Biochemist: What are the two sequences?

Structural biologist: The target is a TlpA family protein disulfide reductase from Aquimarina, possibly just one domain: MKIKFLPYVLFLVTFLSNAQTNNTALKVGDEFPYFELETIDGHTVTSDDIRGKLVFFNLWFIHCKPCIDELPELNTLKDHYEDDVIFISATFENESDVKQFLLHTKFNFEYIATDAGPFLKNQIGNISYPKNFIIDYDGTIKAIKGGLPVKTVTTLDNKIVKKKSDYTYFARYLDDLINY

The starting design is a 73-residue minibinder: EDIIYITLDDPDPDMEELLKAAKKYLTPEKPPRIFIFKDKNGNVVLELELEYKPKNGRFMVTGNRPIDDPDDD

Co-folded model of the target and the binder:
């Protein structure tokens, strides 16, 4: 076969480019977007600071009930994995409001980024909360998860109840990556 | 009665923009609980569920469901 298929390849690339410019959502296997974010206490966290490390990246906001409800389990996750995984959260809320909120709410992540509205809108395109990304050592997305799922379980007396998952829901994805 | 429909001018809205628009409809007399945001073509972009407590003037987003958000990929 000859190079004569180049005109068809060029034509297909043109159509793919047009389709690629519309409504591209992040998915597993994509590179996580570059970031340079201000954290509480006036520090900065960047993509370069996390290069070559496993990352748990949480998206939240103050008035998000499922975001706040999962924080105890996220704190437990961080306590178990802090030696192996960098824990980052980002919100569009301003620094002052986040500091005030954290006076009454434990959130033990290493980096709590604020004022991240432009990043969340333009680089992530996120509209659903909470959202959790698990980012591999090479910067690729390995998992995209919403809030902790509610499971239906049958009790010993045959009642059907709903139970919220715990931190182990996320831990299994981290364990798979750490044990490489 | 508990559902408010809002048409968005921005084709790529964010949560801040949605909350700002929803807050205009929160009143003590009859706080809405569900907001449905639509684009200019009438397509649903997001359903926003709110828990509003009029005594406190506080609200919490209890659910948000975008049409094309790939959760759990």
């Amino acid at each position: 076969m000859k190079i004569k298929f180049l005109p068809y390849v060029l034509f297909l690339v043109t159509f793919l480019s047009n389709a690629q410019t519309n409504n591209t959502a992040l998915k597993v296997g994509d590179e996580f977007p570059y970031f340079e974010l201000e954290t509480i206490d006036g520090h900065t966290v960047t993509s370069d600071d996390i290069r070559g490390k496993l990352v748990f990246f949480n998206l939240w906001f103050i008035h998000c009930k499922p975001c706040i409800d999962e924080l105890p389990e996220l704190n437990t996750l961080k306590d178990h994995y802090e030696d192996d995984v960098i824990f980052i959260s980002a919100t569009f809320e301003n620094e002052s409001d986040v500091k005030q909120f954290l006076l009454h709410t434990k959130f033990n992540f290493e980096y709590i980024a604020t004022d991240a509205g432009p990043f969340l809108k333009n680089q992530i395109g996120n509209i659903s909360y909470p959202k959790n990304f698990i980012i591999d050592y090479d910067g690729t997305i390995k998992a995209i998860k919403g809030g902790l799922p509610v499971k239906t379980v049958t009790t010993l007396d045959n009642k059907i109840v709903k139970k919220k998952s715990d931190y182990t829901y996320f831990a299994r994805y981290l364990d798979d990556l750490i044990n490489y | 009665e508990d559902i408010i429909y809002i048409t968005l001018d921005d084709p790529d809205p964010d949560m801040e923009e949605l909350l700002k628009a929803a807050k205009k409809y929160l009143t003590p007399e009859k706080p809405p609980r569900i907001f449905i945001f639509k684009d200019k073509n009438g397509n649903v972009v997001l359903e926003l569920e709110l828990e509003y407590k009029p005594k406190n003037g506080r609200f919490m987003v209890t659910g948000n469901r975008p049409i094309d958000d790939p959760d759990d990929d």

Biochemist: And the site?

Structural biologist: It spans the target's Phe61 to Pro66, Phe92, the helical Lys121, the loop from Gly125 to Tyr129, and nearby strand residues such as Lys131 and Ile144. The binder approaches mainly with its first helix and fourth strand. All structures and effects here are model predictions, untested by experiment. We compare each variant with the baseline, the best design so far.

Biochemist: The binder's loop residue Asp68 has no steady target contact. Does D68G enhance affinity?

Structural biologist: No, predicted affinity is comparable. Gly68 only grazes the target's Ala25 and Asn126, so the acid seems dispensable. The baseline stays.

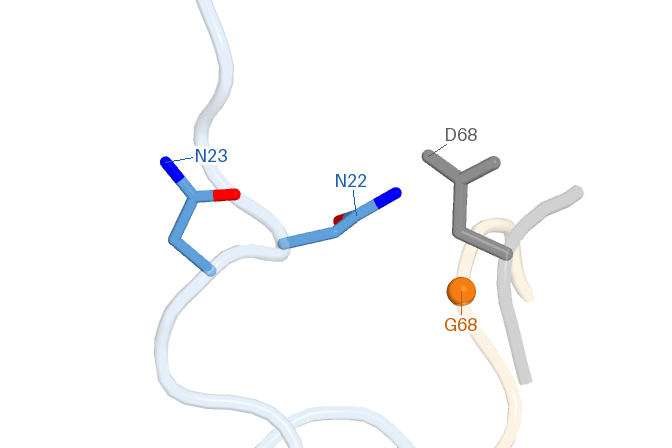
D68G near the target's Asn22 and Asn23, with the old side chain gray, the new one orange and target residues blue. Dashes in these pictures mark polar contacts in a single prediction; the text follows the consensus of the predictions, so the two can differ.

Biochemist: The binder's Leu19, in the first helix, rests on the target's Phe61. With L19N plus D68E at that free loop position, would binding get stronger?

Structural biologist: No, it is predicted to weaken sharply, with no reliable pose. A polar amide probably suits the ring poorly, though we can't separate the two swaps.

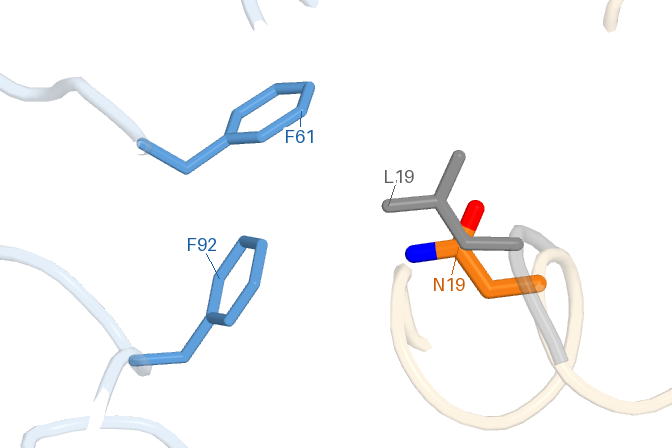
L19N, laid onto the earlier pose, with the target's Phe61 and Phe92.

Biochemist: The binder's terminal Asp73 brushes the target's Lys27, Val28 and Ile144. Does D73S do anything?

Structural biologist: Not really, it's predicted to be neutral. Ser73 touches the target's Val28 and hydrogen-bonds through its backbone to Lys145, but contacts from a presumably mobile tail may be worth little.

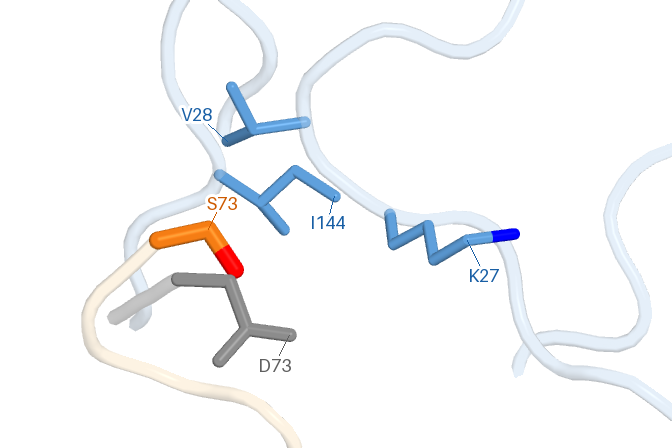
D73S with the target's Lys27, Val28 and Ile144.

Biochemist: The binder's Met15, in the first helix, packs against the target's Phe61, Phe92 and Tyr129. Is M15E a stronger or weaker candidate?

Structural biologist: Far weaker in the model, which finds no convincing complex. Burying a carboxylate among aromatic rings probably costs too much lost hydration.

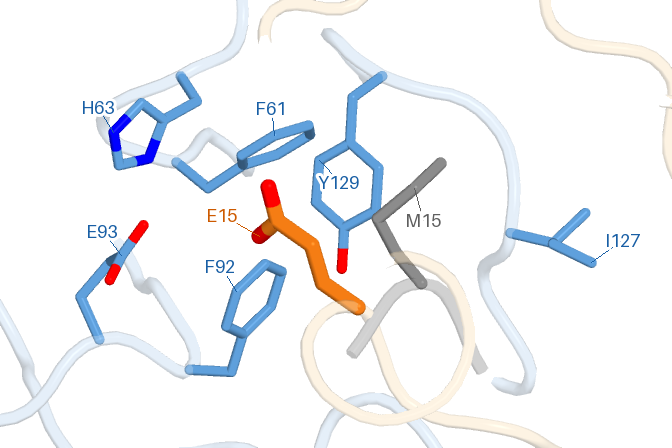
M15E, laid onto the earlier pose, amid the target's Phe61, His63, Phe92, Glu93, Ile127 and Tyr129.

Biochemist: Does M15Y, in that same aromatic cluster, enhance affinity?

Structural biologist: No, predicted affinity is greatly diminished, and the pose is uncertain. A rigid ring may not fit where flexible methionine does.

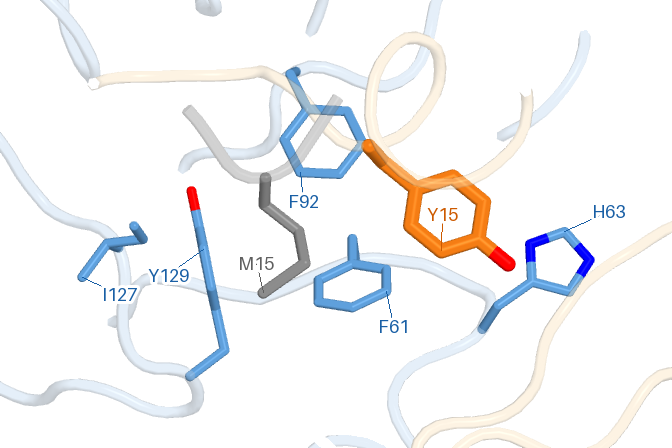
M15Y, laid onto the earlier pose, with the target's Phe61, His63, Phe92, Ile127 and Tyr129.

Biochemist: The binder's Asp14, just before the helix, lies against the target's Lys121. Would D14W strengthen binding?

Structural biologist: No, computed binding stays about the same. Trp14 reaches the target's Phe92, Gly117, Leu120 and Lys121. However, the binder's Asp10 loses its salt bridge to Lys121, and its Leu18 and Leu46 leave the target's Ile127. Gains and losses may cancel.

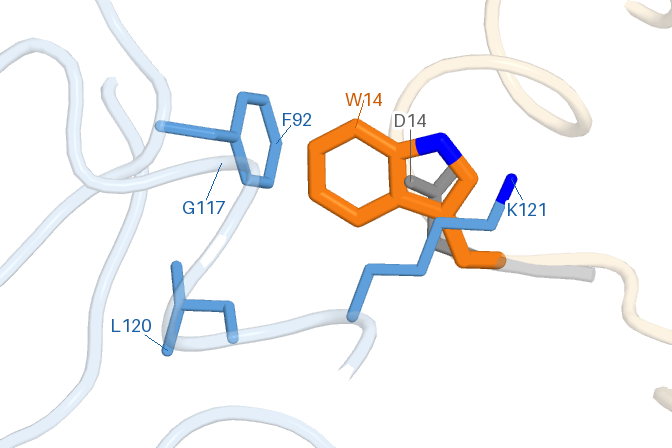
D14W with the target's Phe92, Gly117, Leu120 and Lys121.

Biochemist: Back to the binder's Met15 among the target's rings. Does M15F do anything?

Structural biologist: Yes, it greatly weakens predicted binding, leaving no dependable pose. Tyrosine's hydroxyl is therefore unlikely to be the whole problem, and shape seems to matter.

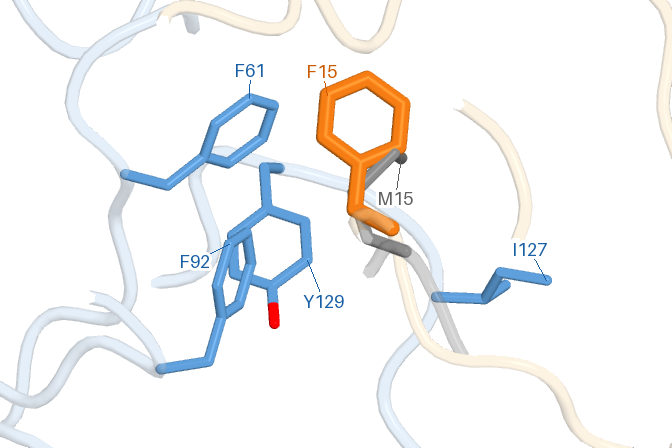
M15F, laid onto the earlier pose, with the target's Phe61, Phe92, Ile127 and Tyr129.

Biochemist: In the fourth strand, the binder's Val61 touches the target's Phe61 and pairs backbones with His63 and Lys65. The binder's Asn64 hydrogen-bonds to the target's Ser128 and the Tyr129 backbone. Is V61T with N64D stronger or weaker?

Structural biologist: Much weaker, it seems, as the model can't place it confidently. Threonine adds polarity beside a ring, while aspartate replaces a hydrogen-bond donor with a charge. Either or both could be responsible.

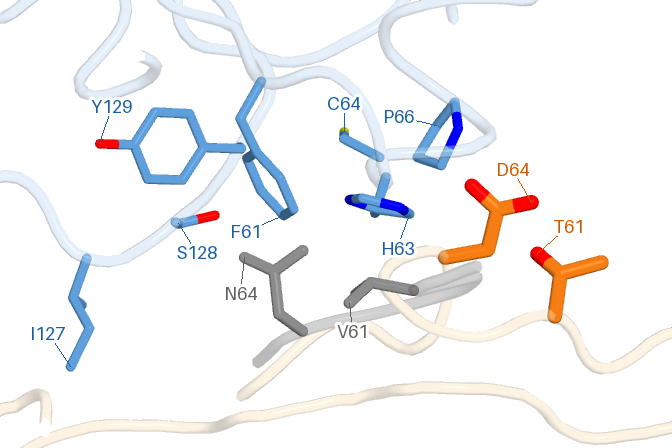
V61T and N64D, laid onto the earlier pose, with the target's Phe61, His63, Cys64, Pro66 and Ile127 to Tyr129.

Biochemist: Does D73L, at the binder's lightly touching tail, enhance affinity?

Structural biologist: No, predicted affinity is comparable. Leu73 finds no steady partner, the pose shifts, and the binder's Pro66 leaves the target's Ser128. This position appears tolerant.

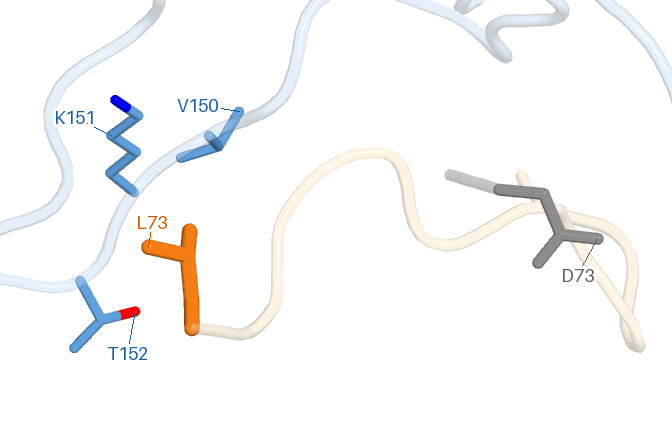
D73L, with the old binder laid onto the new pose, near the target's Val150, Lys151 and Thr152.

Biochemist: The binder's Met60, in the fourth strand, lies along the target's His63, Cys64 and Lys65. Would M60Y, plus D73N in the tail, strengthen binding?

Structural biologist: No, it is predicted to weaken instead. Tyr60 keeps only His63, the pose shifts, and the binder's Phe59 loses that histidine. Asn73 skims the target's Val28 and Lys145. Given the tail's tolerance, I suspect the stiff tyrosine, but it isn't isolated.

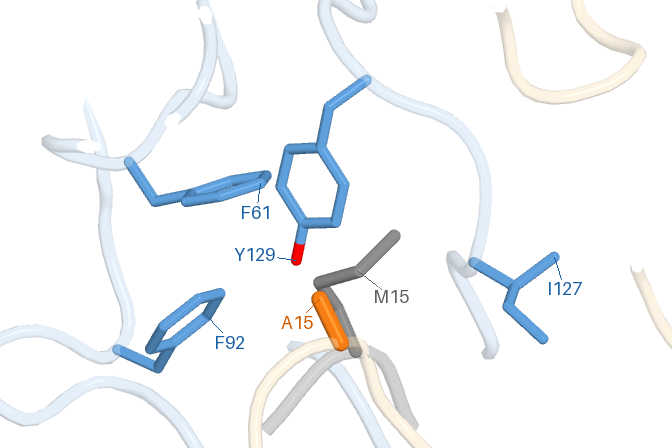
M15A, laid onto the earlier pose, with the target's Phe61, Phe92, Ile127 and Tyr129.



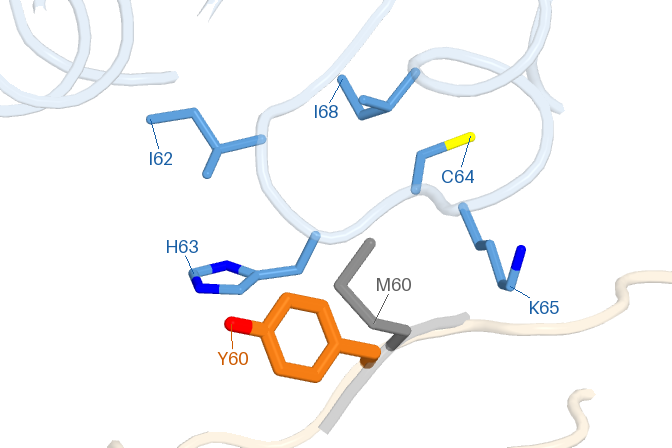
M60Y with the target's Ile62, His63, Cys64, Lys65 and Ile68.

Biochemist: The binder's Thr62, on the same strand, touches the target's Lys65. Is T62W stronger or weaker?

Structural biologist: Weaker, the model suggests. Trp62 still meets Lys65, but the binder's Leu18 and Leu46 leave the target's Ile127. D14W loses those contacts too without a penalty, so they don't explain this result.

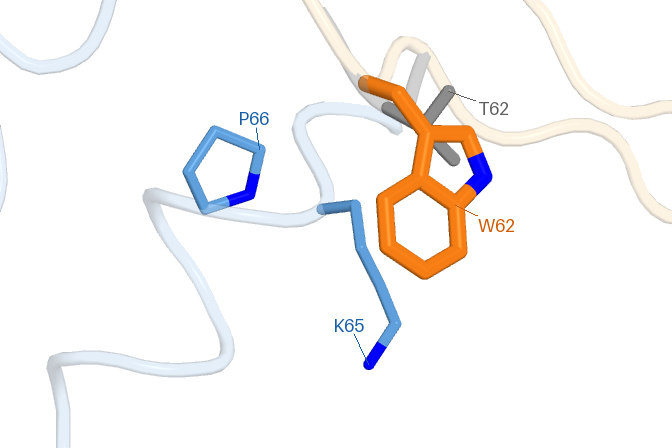
T62W with the target's Lys65 and Pro66.

Biochemist: The binder's Leu46, in the third strand, packs against the target's Ile127. Does L46Q enhance affinity?

Structural biologist: Yes, predicted affinity is enhanced, and this becomes the baseline. Gln46 has no steady contact, and the binder's Leu18 also leaves Ile127. But the binder's Asp12 and Pro13 backbone now hydrogen-bond to the target's Asn126, which the binder's Pro66 also touches. The benefit may come indirectly, from resettling around that loop.

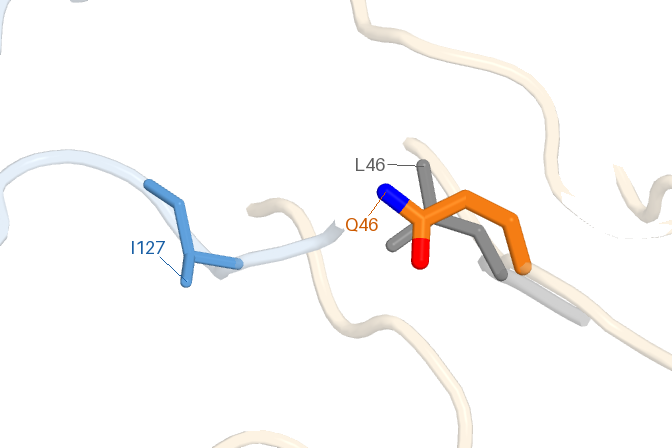
L46Q beside the target's Ile127.

Biochemist: If this baseline carried M15K, replacing the methionine on the target's Phe61, Phe92 and Tyr129, would binding get stronger?

Structural biologist: No, it is predicted to weaken drastically, with no trustworthy pose. Lysine is long and flexible too, but its charge probably can't be buried there.

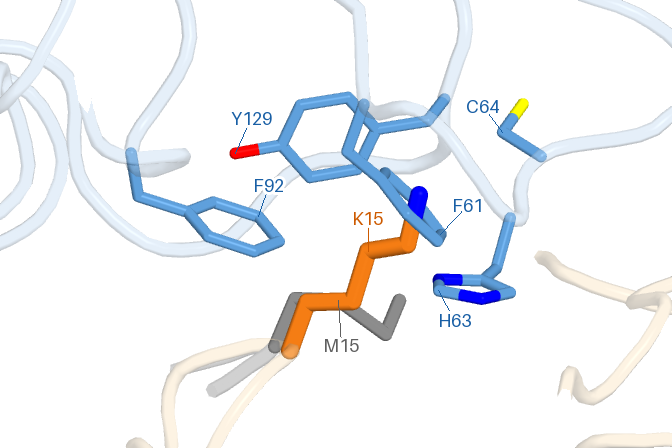
M15K, laid onto the earlier pose, with the target's Phe61, His63, Cys64, Phe92 and Tyr129.

Biochemist: The binder's Lys53, in the third strand, has no steady contact, and its Phe59, in the fourth, leans on the target's His63. Does K53D with F59W do anything?

Structural biologist: Yes, it strengthens predicted binding, and both swaps join the baseline. Asp53 remains out of contact. Trp59 makes a backbone hydrogen bond to His63, against which the binder's Arg58 now packs, while its Asp12 and Pro13 lose their bonds to the target's Asn126. The strand may sit better, but neither swap can take sole credit.

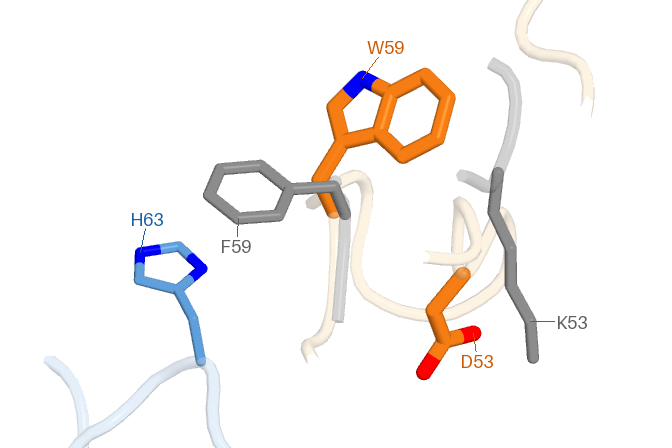
F59W and K53D with the target's His63.

Biochemist: The binder's helical Glu16 touches the target's Phe92. Is E16A stronger or weaker?

Structural biologist: Neither; it seems equivalent in the model. Ala16 still touches Phe92, so the carboxylate probably adds little. The baseline keeps glutamate.

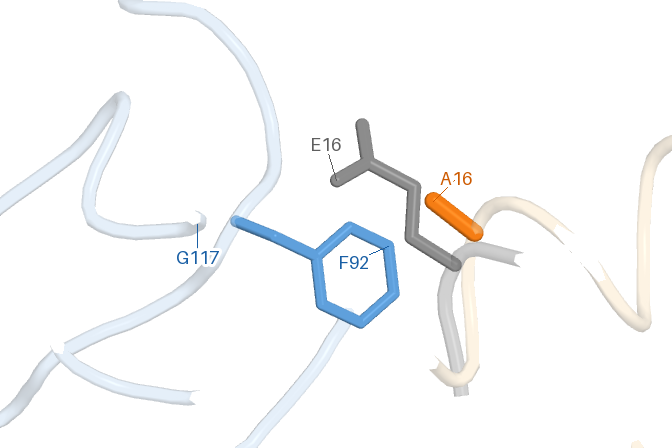
E16A with the target's Phe92 and Gly117.

Biochemist: The binder's Pro66, in the fourth strand, packs on the target's Asn126, Ile127 and Ser128. Does P66A enhance affinity?

Structural biologist: Yes, predicted affinity is enhanced, so the swap stays. Ala66 retains Asn126 and Ile127 and gains a backbone hydrogen bond to Ser128, plausibly because alanine has the amide hydrogen that proline lacks. The binder's Gln46 now bonds to the target's Asn126 and Ile127 backbone, and its Pro70 reaches the target's Leu26.

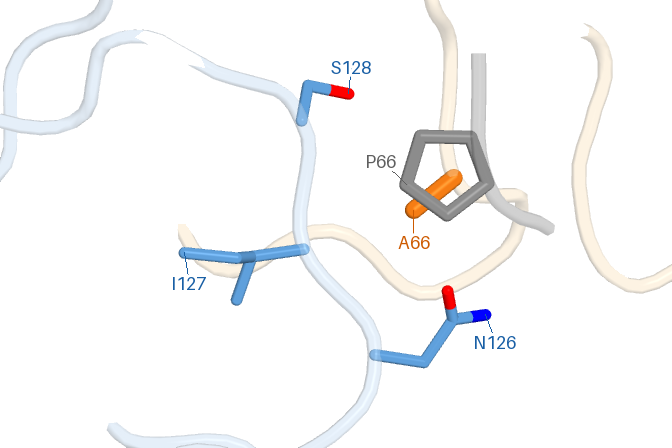
P66A with the target's Asn126, Ile127 and Ser128.

Biochemist: Which design is best overall?

Structural biologist: The one carrying L46Q, K53D, F59W and P66A, predicted to bind far better than the start, with a confidently modelled interface: EDIIYITLDDPDPDMEELLKAAKKYLTPEKPPRIFIFKDKNGNVVQELELEYDPKNGRWMVTGNRAIDDPDDD

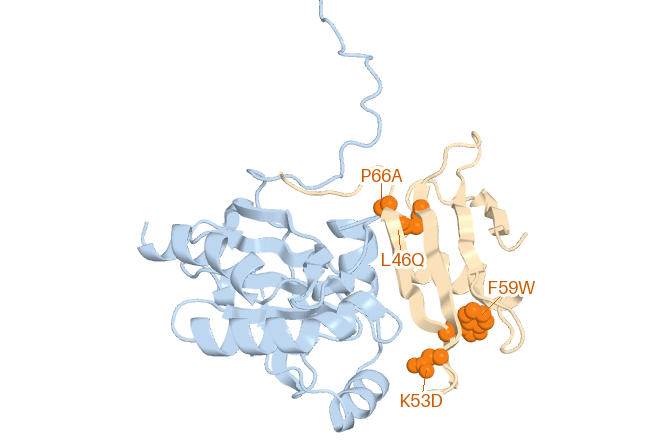
The final complex, target pale blue and binder pale orange, with side chains changed from the start as orange spheres.

Biochemist: What does this target want from a binder?

Structural biologist: The predictions favor methionine at binder position 15, against the target's Phe61, Phe92 and Tyr129; charges, rings and alanine all fare far worse. They also favor keeping the binder's nonpolar Leu19 and Val61, flexible Met60 and amide-bearing Asn64, though that evidence comes from paired swaps.

Along the target's Asn126 to Tyr129 loop, they favor hydrogen bonding, with glutamine at binder position 46 and alanine at 66. Near the target's His63, Trp59 is favored, at least together with Asp53. In the final model, the binder's Asp10 and Glu17 form salt bridges with the target's Lys121, its Asp69 with Lys131, and its Asp72 with Lys145.

Binder positions 14, 16, 68 and 73 tolerate the swaps tried. The predictions argue against tryptophan at 62, probably tyrosine at 60, and polar or charged groups pushed into the target's aromatic cluster.